Reshaping a nanobody against an Acinetobacter WG repeat-containing protein

The surface this nanobody covers on its target, a WG repeat-containing protein from Acinetobacter, is made mostly of loops, with a few strand residues alongside. It offers two phenylalanines, a pair of glycines, several asparagines and a scattering of acidic side chains. Every structure and every effect on binding described here is predicted by computation, and none has been measured.

The target sequence, which may be one domain of the protein, is: MKRTEIFNNFQCPFINGIFLHNGEIFVLDYRNKDNATVDIVRKLNFFDDKVKKADLIDFDYMGQISYADYQIRYGEGSFGGDGVVGLFLKNELVWFLFLENSNPFCKAIIKDHIVFVQSTNGVIFSIPIDNPQLLQVVKNPDFL

The starting nanobody is: EVQLVESGGGLVQAGGSLRLSCVASGIIVEDSRLAWYRQPPGNERDWVATIIGDSTRYADSVKGRFTVSRDNAKNTLYLQMNSLEPEDTATYYCWDLDLRIWGQGTLVTVSS

Computed backbone of the complex, before any changes:
Amino acid sequence: MKRTEIFNNFQCPFINGIFLHNGEIFVLDYRNKDNATVDIVRKLNFFDDKVKKADLIDFDYMGQISYADYQIRYGEGSFGGDGVVGLFLKNELVWFLFLENSNPFCKAIIKDHIVFVQSTNGVIFSIPIDNPQLLQVVKNPDFL
Amino acid sequence: EVQLVESGGGLVQAGGSLRLSCVASGIIVEDSRLAWYRQPPGNERDWVATIIGDSTRYADSVKGRFTVSRDNAKNTLYLQMNSLEPEDTATYYCWDLDLRIWGQGTLVTVSS
């Protein structure tokens, strides 16, 4: 199973996480009760049996924005409760975020080399382009 | 041609239960990807639950308290809401994930 074929077919492993080009996966725990938080809980590699045996989930990109040679494409998972973001450099996927229970991502901007995505329920995430594993829930959304 | 009509909302005390209905016309509920969303007063719409075939998924805030189901003979989607909390106060909407259409909504008010 080739990694690029899965994502090019608008599917990803049903793992809440960030999928890097190098095969690393940062598994996330996102909670949205009272105060939204997102934390890394472990790392996997794309070649791990857990990843290879994971169900695939379909997703759709619903919008995109450009930033120099980057494209940021954002959207939703097939059950309507999840958000997705793909960062592309010259049309090649650099990293992909699948965030279970985030609600669909419906808006994005870039400021200071950081992607800010907003879900339909109003939560905003900051995602550094070069280190997406440092993503955070934005507490002060002045720029949106 | 396609319509989704929600009903069953009302005023209920915390700890209580309600069952919401979404009657569909112009689509077959059994074959559809259908979801419940809710819009708390002054806030955006938030995902609650989805049913696709025999698979169901729930937002963390309602897991164990809410159940999505359908009655194919009545072409109706249901949301059973138990152990209601004031934070569940919202207008609840039925949503077709493929056609991207909403119903008119039904208001649920949970008093403390």
């Amino acid at each position: 199973m080739k990694r690029t074929e899965i994502f090019n077919n608008f599917q990803c492993p049903f793992i809440n996480g960030i999928f890097l080009h190098n095969g690393e996966i940062f598994v996330l725990d996102y909670r949205n009760k009272d105060n939204a938080t997102v934390d890394i809980v472990r790392k996997l590699n794309f070649f791990d049996d857990k990843v290879k045996k994971a169900d695939l989930i379909d997703f759709d990109y619903m919008g995109q924005i450009s930033y120099a040679d980057y494209q940021i494409r954002y959207g939703e998972g097939s059950f309507g409760g999840d958000g997705v973001v793909g960062l592309f450099l010259k049309n090649e996927l650099v990293w992909f975020l699948f965030l279970e229970n985030s609600n669909p991502f419906c808006k994005a901007i870039i400021k200071d080399h950081i992607v800010f995505v907003q879900s339909t329920n109003g939560v905003i995430f900051s995602i550094p382009i070069d280190n997406p594993q440092l993503l955070q829930v934005v507490k002060n959304p002045d720029f949106l | 041609e396609v319509q989704l009509v929600e009903s069953g909302g009302g005023l209920v005390q915390a700890g209580g239960s309600l069952r919401l209905s979404c009657v569909a016309s112009g689509i077959i509920v059994e074959d559809s990807r259908l979801a419940w969303y809710r819009q708390p007063p002054g806030n955006e719409r938030d995902w609650v639950a989805t049913i696709i075939g025999d698979s169901t998924r729930y937002a963390d805030s309602v897991k164990g308290r809410f159940t999505v189901s359908r009655d194919n003979a009545k072409n109706t989607l249901y949301l059973q809401m138990n152990s209601l909390e004031p934070e569940d106060t919202a207008t609840y909407y039925c949503w077709d994930l493929d056609l991207r259409i909403w119903g008119q909504g039904t208001l649920v008010t949970v008093s403390s």

Residues are numbered sequentially along each chain, without an antibody numbering scheme. At the start, the binder's CDR2 gathers around target Phe79, while its framework residues Tyr37 and Trp47 meet target Gly80 and Gly81. Each design is made from, and compared with, the best one so far, called the baseline. Mutations are always in the binder.

The first design combines I52L, S55K and R57K in CDR2. All three original residues lie against target Phe79, and Arg57 also touches target Phe14 and forms salt bridges with target Asp82 and Glu100. With these mutations, predicted binding comes out weaker than for the baseline. No reliable binding arrangement emerges. Lysine keeps the positive charge but lacks arginine's flat guanidinium group, which can engage two carboxylates at once. That may matter, though the three changes cannot be separated here.

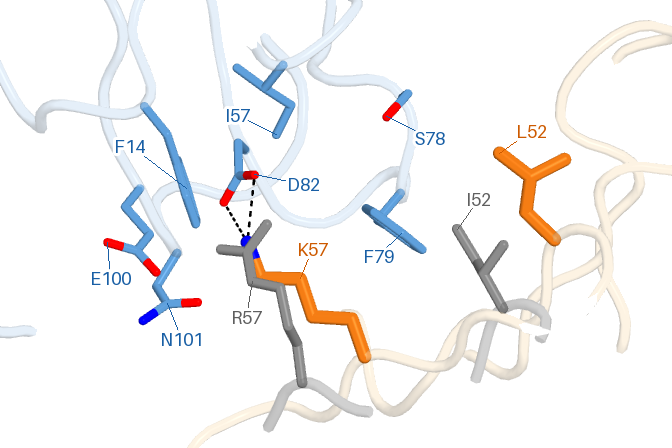
R57K and I52L near target Phe14, Phe79, Asp82 and Glu100, with old side chains in gray, new ones in orange and target residues in blue. The close-ups each come from a single predicted structure, whose polar contacts are dashed; the text counts only contacts that most of the models share.

The next design joins E30R and L34I in CDR1 with I52L. Glu30 and Leu34 have no lasting contact with the target, while Ile52 rests on target Phe79. The predicted effect on affinity is beneficial, and this design becomes the baseline. Leu52 reaches target Ser78 as well as Phe79, and binder Leu97 gains contact with target Gly80. Arg30 and Ile34 make no consistent contact. A closer fit or a charge better suited to an acidic target could help, but no single mutation can be credited.

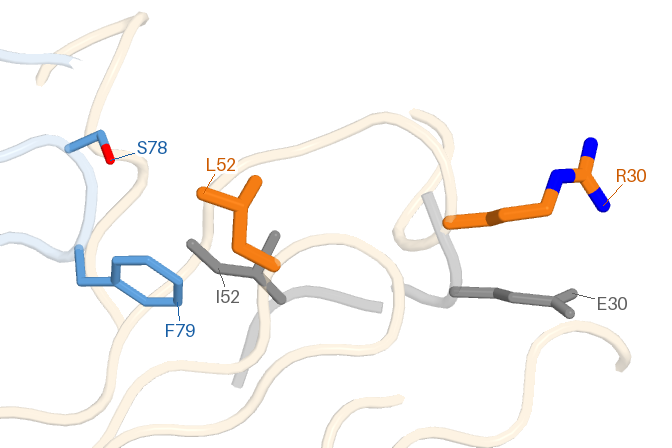
I52L and E30R, shown with target Ser78 and Phe79.

R33G, T50N and R57Q come next. In CDR1, Arg33 forms a salt bridge with target Asp60 and a hydrogen bond to the backbone of target Ser78. In CDR2, Thr50 touches target Phe79 and hydrogen-bonds to its backbone, and Arg57 holds its two salt bridges. What these mutations do to predicted binding is weaken it greatly. The binder cannot be placed with confidence, plausibly because glycine and glutamine leave three target carboxylates without their positive partners.

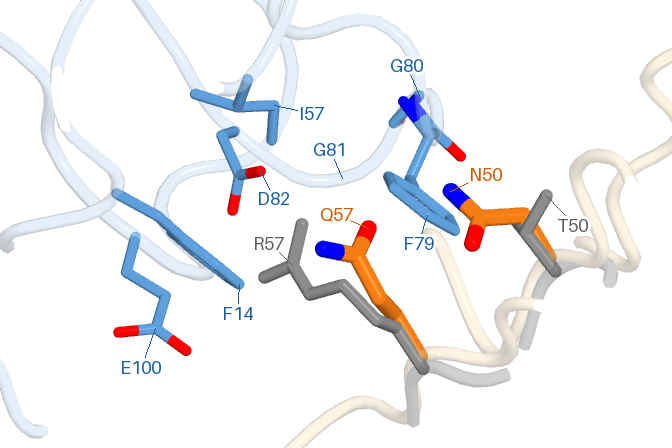
R57Q and T50N, overlaid on the baseline pose, near target Phe14, Phe79, Asp82 and Glu100.

A59G removes a methyl group from a CDR2 residue that only grazes target Asn101. The computed binding outlook is positive, and the mutation is carried forward. Gly59 still just brushes that asparagine, but the neighboring binder Asp60 now settles against it. Glycine's greater backbone freedom may allow this closer approach.

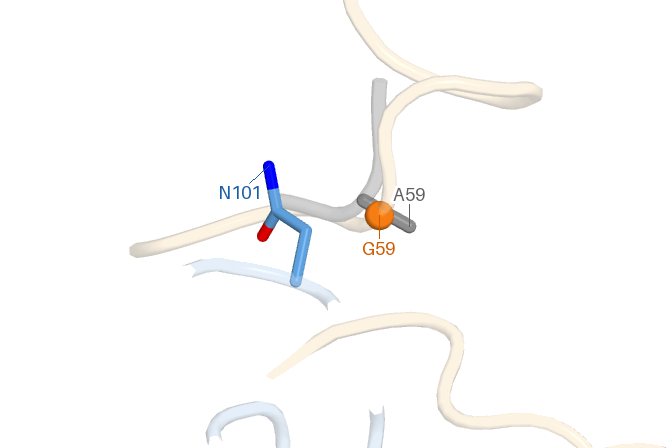
A59G beside target Asn101.

S55K and Y58E alter a CDR2 serine that touches target Phe79 and a tyrosine in marginal contact with target Asn101. Placed in the baseline, the pair shifts predicted binding favorably, and both are kept. Lys55 lies against Phe79, and Glu58 remains at the fringe of Asn101. Lysine's hydrocarbon stem and positive tip could suit an aromatic ring in acidic surroundings, but no new partner appears to explain the gain.

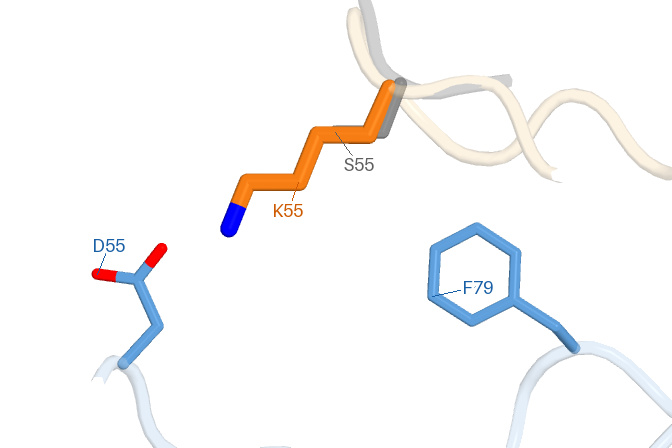
S55K with target Asp55 and Phe79.

Another design introduces K55W, L97Y and R100Y. Lys55 contacts target Phe79, while in CDR3 Leu97 sits against target Gly80 and Arg100 forms a salt bridge with target Glu76. This variant is predicted to bind far less avidly than the baseline. It has no dependable docked structure. Three bulky rings may crowd the interface, and tyrosine cannot replace arginine's charge.

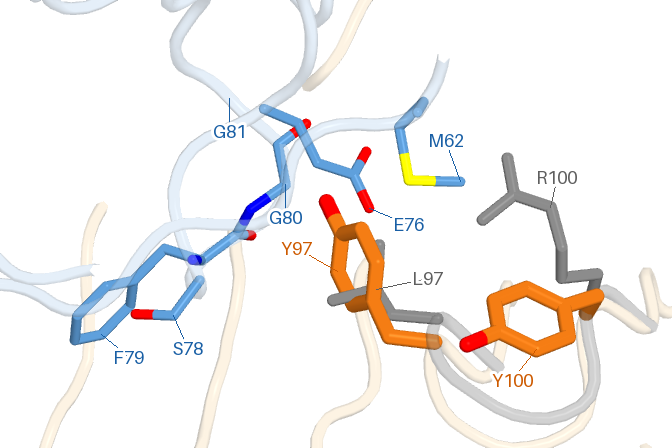
L97Y and R100Y, overlaid on the baseline pose, near target Met62, Glu76, Phe79 and Gly80.

R33I, R57F and L97E replace the arginine paired with target Asp60, the arginine paired with target Asp82 and Glu100, and the leucine beside target Gly80. With this trio, computed binding comes out far weaker than for the baseline. The position of the binder becomes uncertain. Removing two positive charges and adding a negative one probably makes a poor match for this acidic surface.

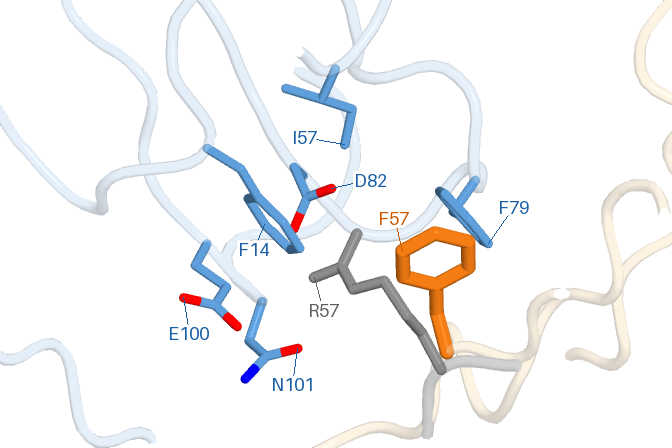
R57F, overlaid on the baseline pose, among target Phe14, Ile57, Phe79, Asp82 and Glu100.

L52I restores the starting residue where leucine touches target Ser78 and Phe79. Essentially no effect on affinity is expected, so the baseline keeps Leu52. Isoleucine loses the Ser78 contact but retains Phe79. Either branched hydrophobic side chain seems adequate, which cautions against attributing the earlier gain to I52L alone.

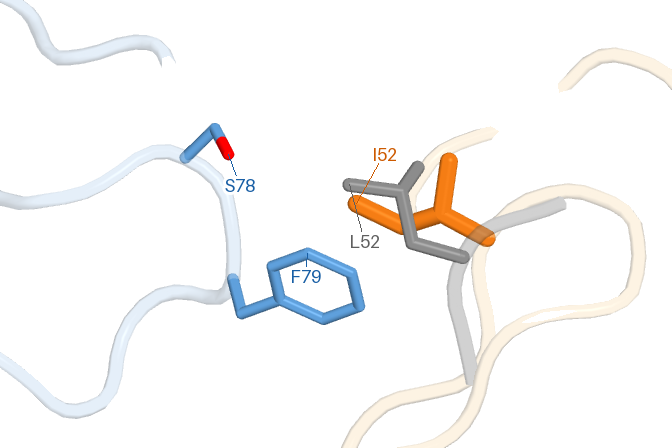
L52I beside target Ser78 and Phe79.

E58Q neutralizes the glutamate at the edge of target Asn101. In the prediction, this leaves binding about as it is, and Glu58 stays. Glutamine makes the same faint contact, so a negative charge appears unnecessary at this peripheral position.

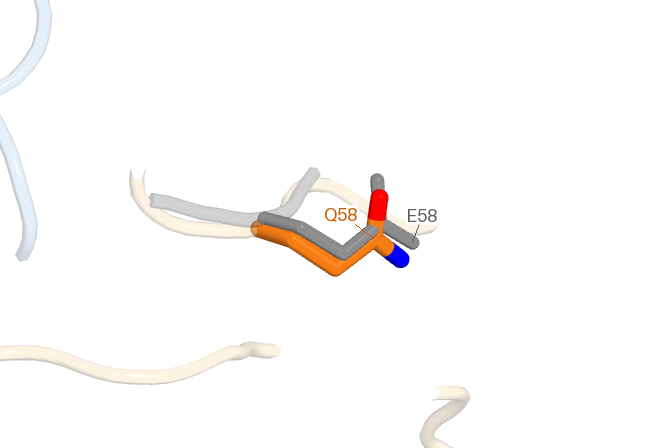
E58Q, with no target residue close enough to be drawn.

K55W is now made alone, replacing the lysine that lies along target Phe79. The predicted binding outlook is negative, and lysine is retained. Tryptophan actually touches more of the target, reaching Phe14 and Asp55 as well as Phe79. Losing a positive charge and setting a large ring beside a carboxylate may cost more than the extra contact returns.

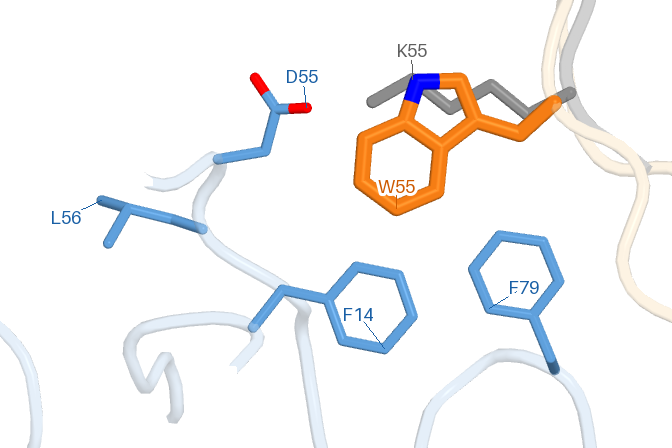
K55W with target Phe14, Asp55, Leu56 and Phe79.

R57F alone changes the arginine that touches target Phe14 and Phe79 and bridges target Asp82 and Glu100. Placed in the baseline, it shifts modelled binding very unfavorably. No trustworthy complex is obtained. Phenylalanine might suit the two rings, but it offers the carboxylates nothing. Arginine probably serves both needs, a reading consistent with the designs containing lysine or glutamine here.

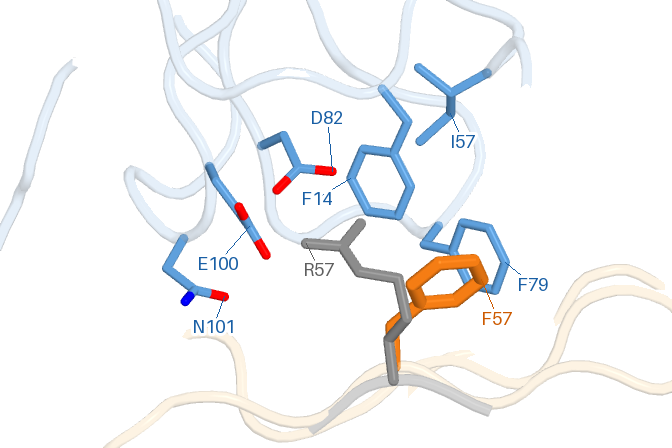
R57F alone, overlaid on the baseline pose, near target Phe14, Phe79, Asp82 and Glu100.

L52Q is then paired with R57F, changing the leucine on target Ser78 and Phe79 along with the doubly salt-bridged arginine. This variant is expected to bind much less avidly than the baseline. Its placement is again unresolved. Since R57F alone causes a large predicted loss, we learn little about glutamine except that it provides no rescue.

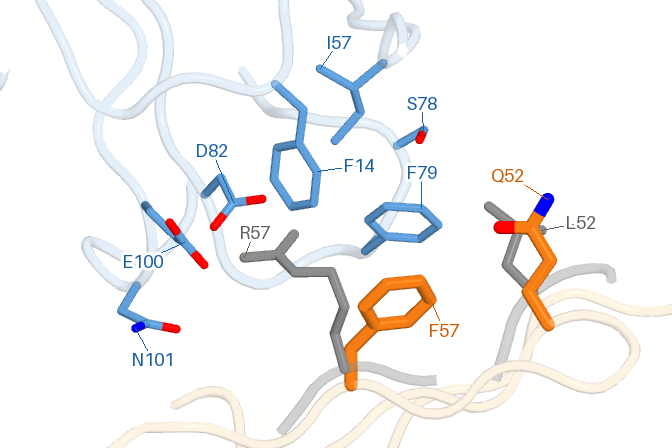
R57F and L52Q with target Phe14, Ser78, Phe79, Asp82 and Glu100.

L99R changes a CDR3 leucine that has no persistent contact with the target. With this mutation, predicted binding comes out stronger, making it the new baseline. Arg99 finds no regular partner either, so the contacts do not explain the result. Longer-range attraction to the acidic target is one possibility.

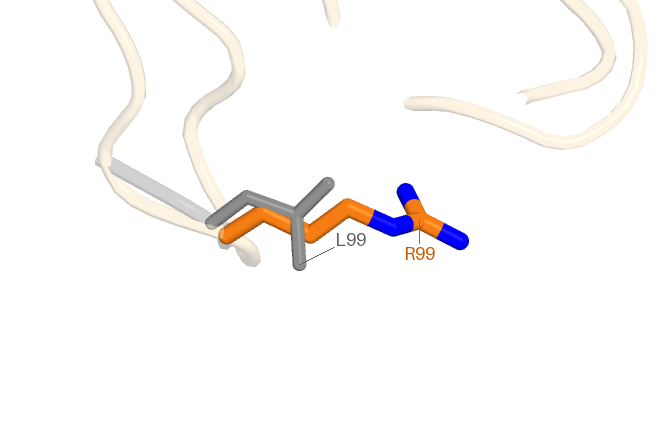
L99R, with no target residue near enough to appear.

L97A shortens a CDR3 leucine that, in this baseline, lightly brushes target Glu76, Ser78, Phe79 and Gly80. The predicted effect on affinity is severely detrimental. The alanine variant has no well-defined binding mode. Such light contacts hardly account for the loss, but leucine may fill space beside the target loop or support the shape of CDR3.

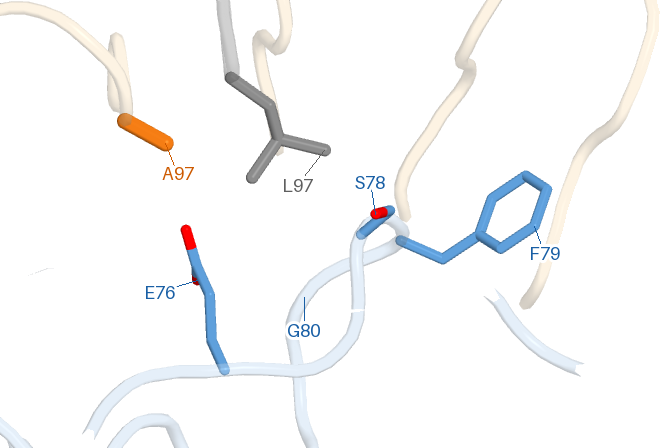
L97A beside target Glu76, Ser78, Phe79 and Gly80.

L52R puts a charge in place of the leucine resting on target Ser78 and Phe79. What it does to computed binding is weaken it sharply. Yet Arg52 keeps the Phe79 contact, hydrogen-bonds to Ser78 and forms a salt bridge with target Asp58. Those attractive contacts do not explain the loss. Stripping water from a long, charged side chain may be costly in a spot that suits leucine or isoleucine.

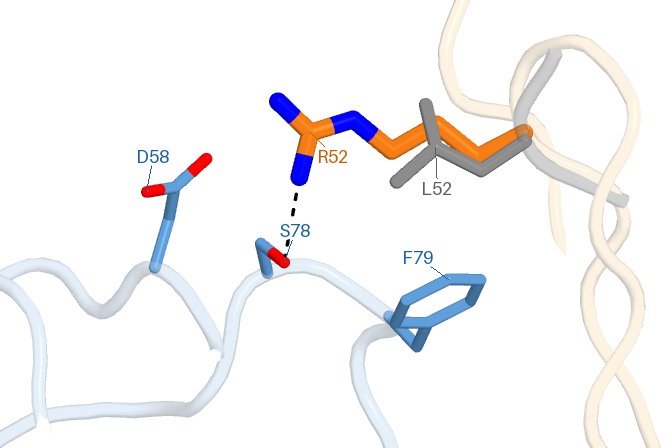
L52R with target Asp58, Ser78 and Phe79.

The best design overall carries E30R, L34I, I52L, S55K, Y58E, A59G and L99R. It is predicted to bind far better than the starting nanobody, and its interface is modelled with confidence.

Its sequence is: EVQLVESGGGLVQAGGSLRLSCVASGIIVRDSRIAWYRQPPGNERDWVATILGDKTREGDSVKGRFTVSRDNAKNTLYLQMNSLEPEDTATYYCWDLDRRIWGQGTLVTVSS

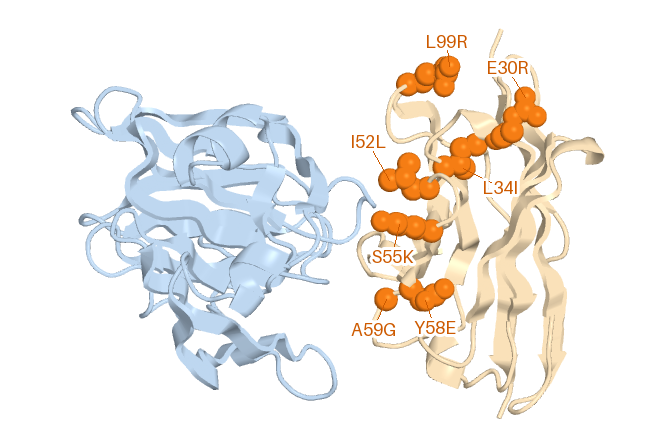
The final complex, with the target in pale blue, the binder in pale orange and the side chains that differ from the start as orange spheres.

The predictions favor a binder that surrounds target Phe79 and pairs with the carboxylates around it. Binder Arg57 has the clearest role, touching both phenylalanines while bridging target Asp82 and Glu100. Binder Arg33 meets target Asp60, and binder Tyr37, Trp47 and Thr50 hydrogen-bond to the backbone of target Phe79 and Gly80. These four are sensible to preserve, although none is tested alone.

Elsewhere in the binder, the predictions favor leucine or isoleucine at 52, lysine over tryptophan at 55, glycine at 59 and leucine at 97, with either glutamate or glutamine at 58. Positive charge is welcome at 99, outside the direct interface. They argue against replacing Arg57, shrinking Leu97 or putting arginine at 52, and against assuming that more contacts mean tighter predicted binding.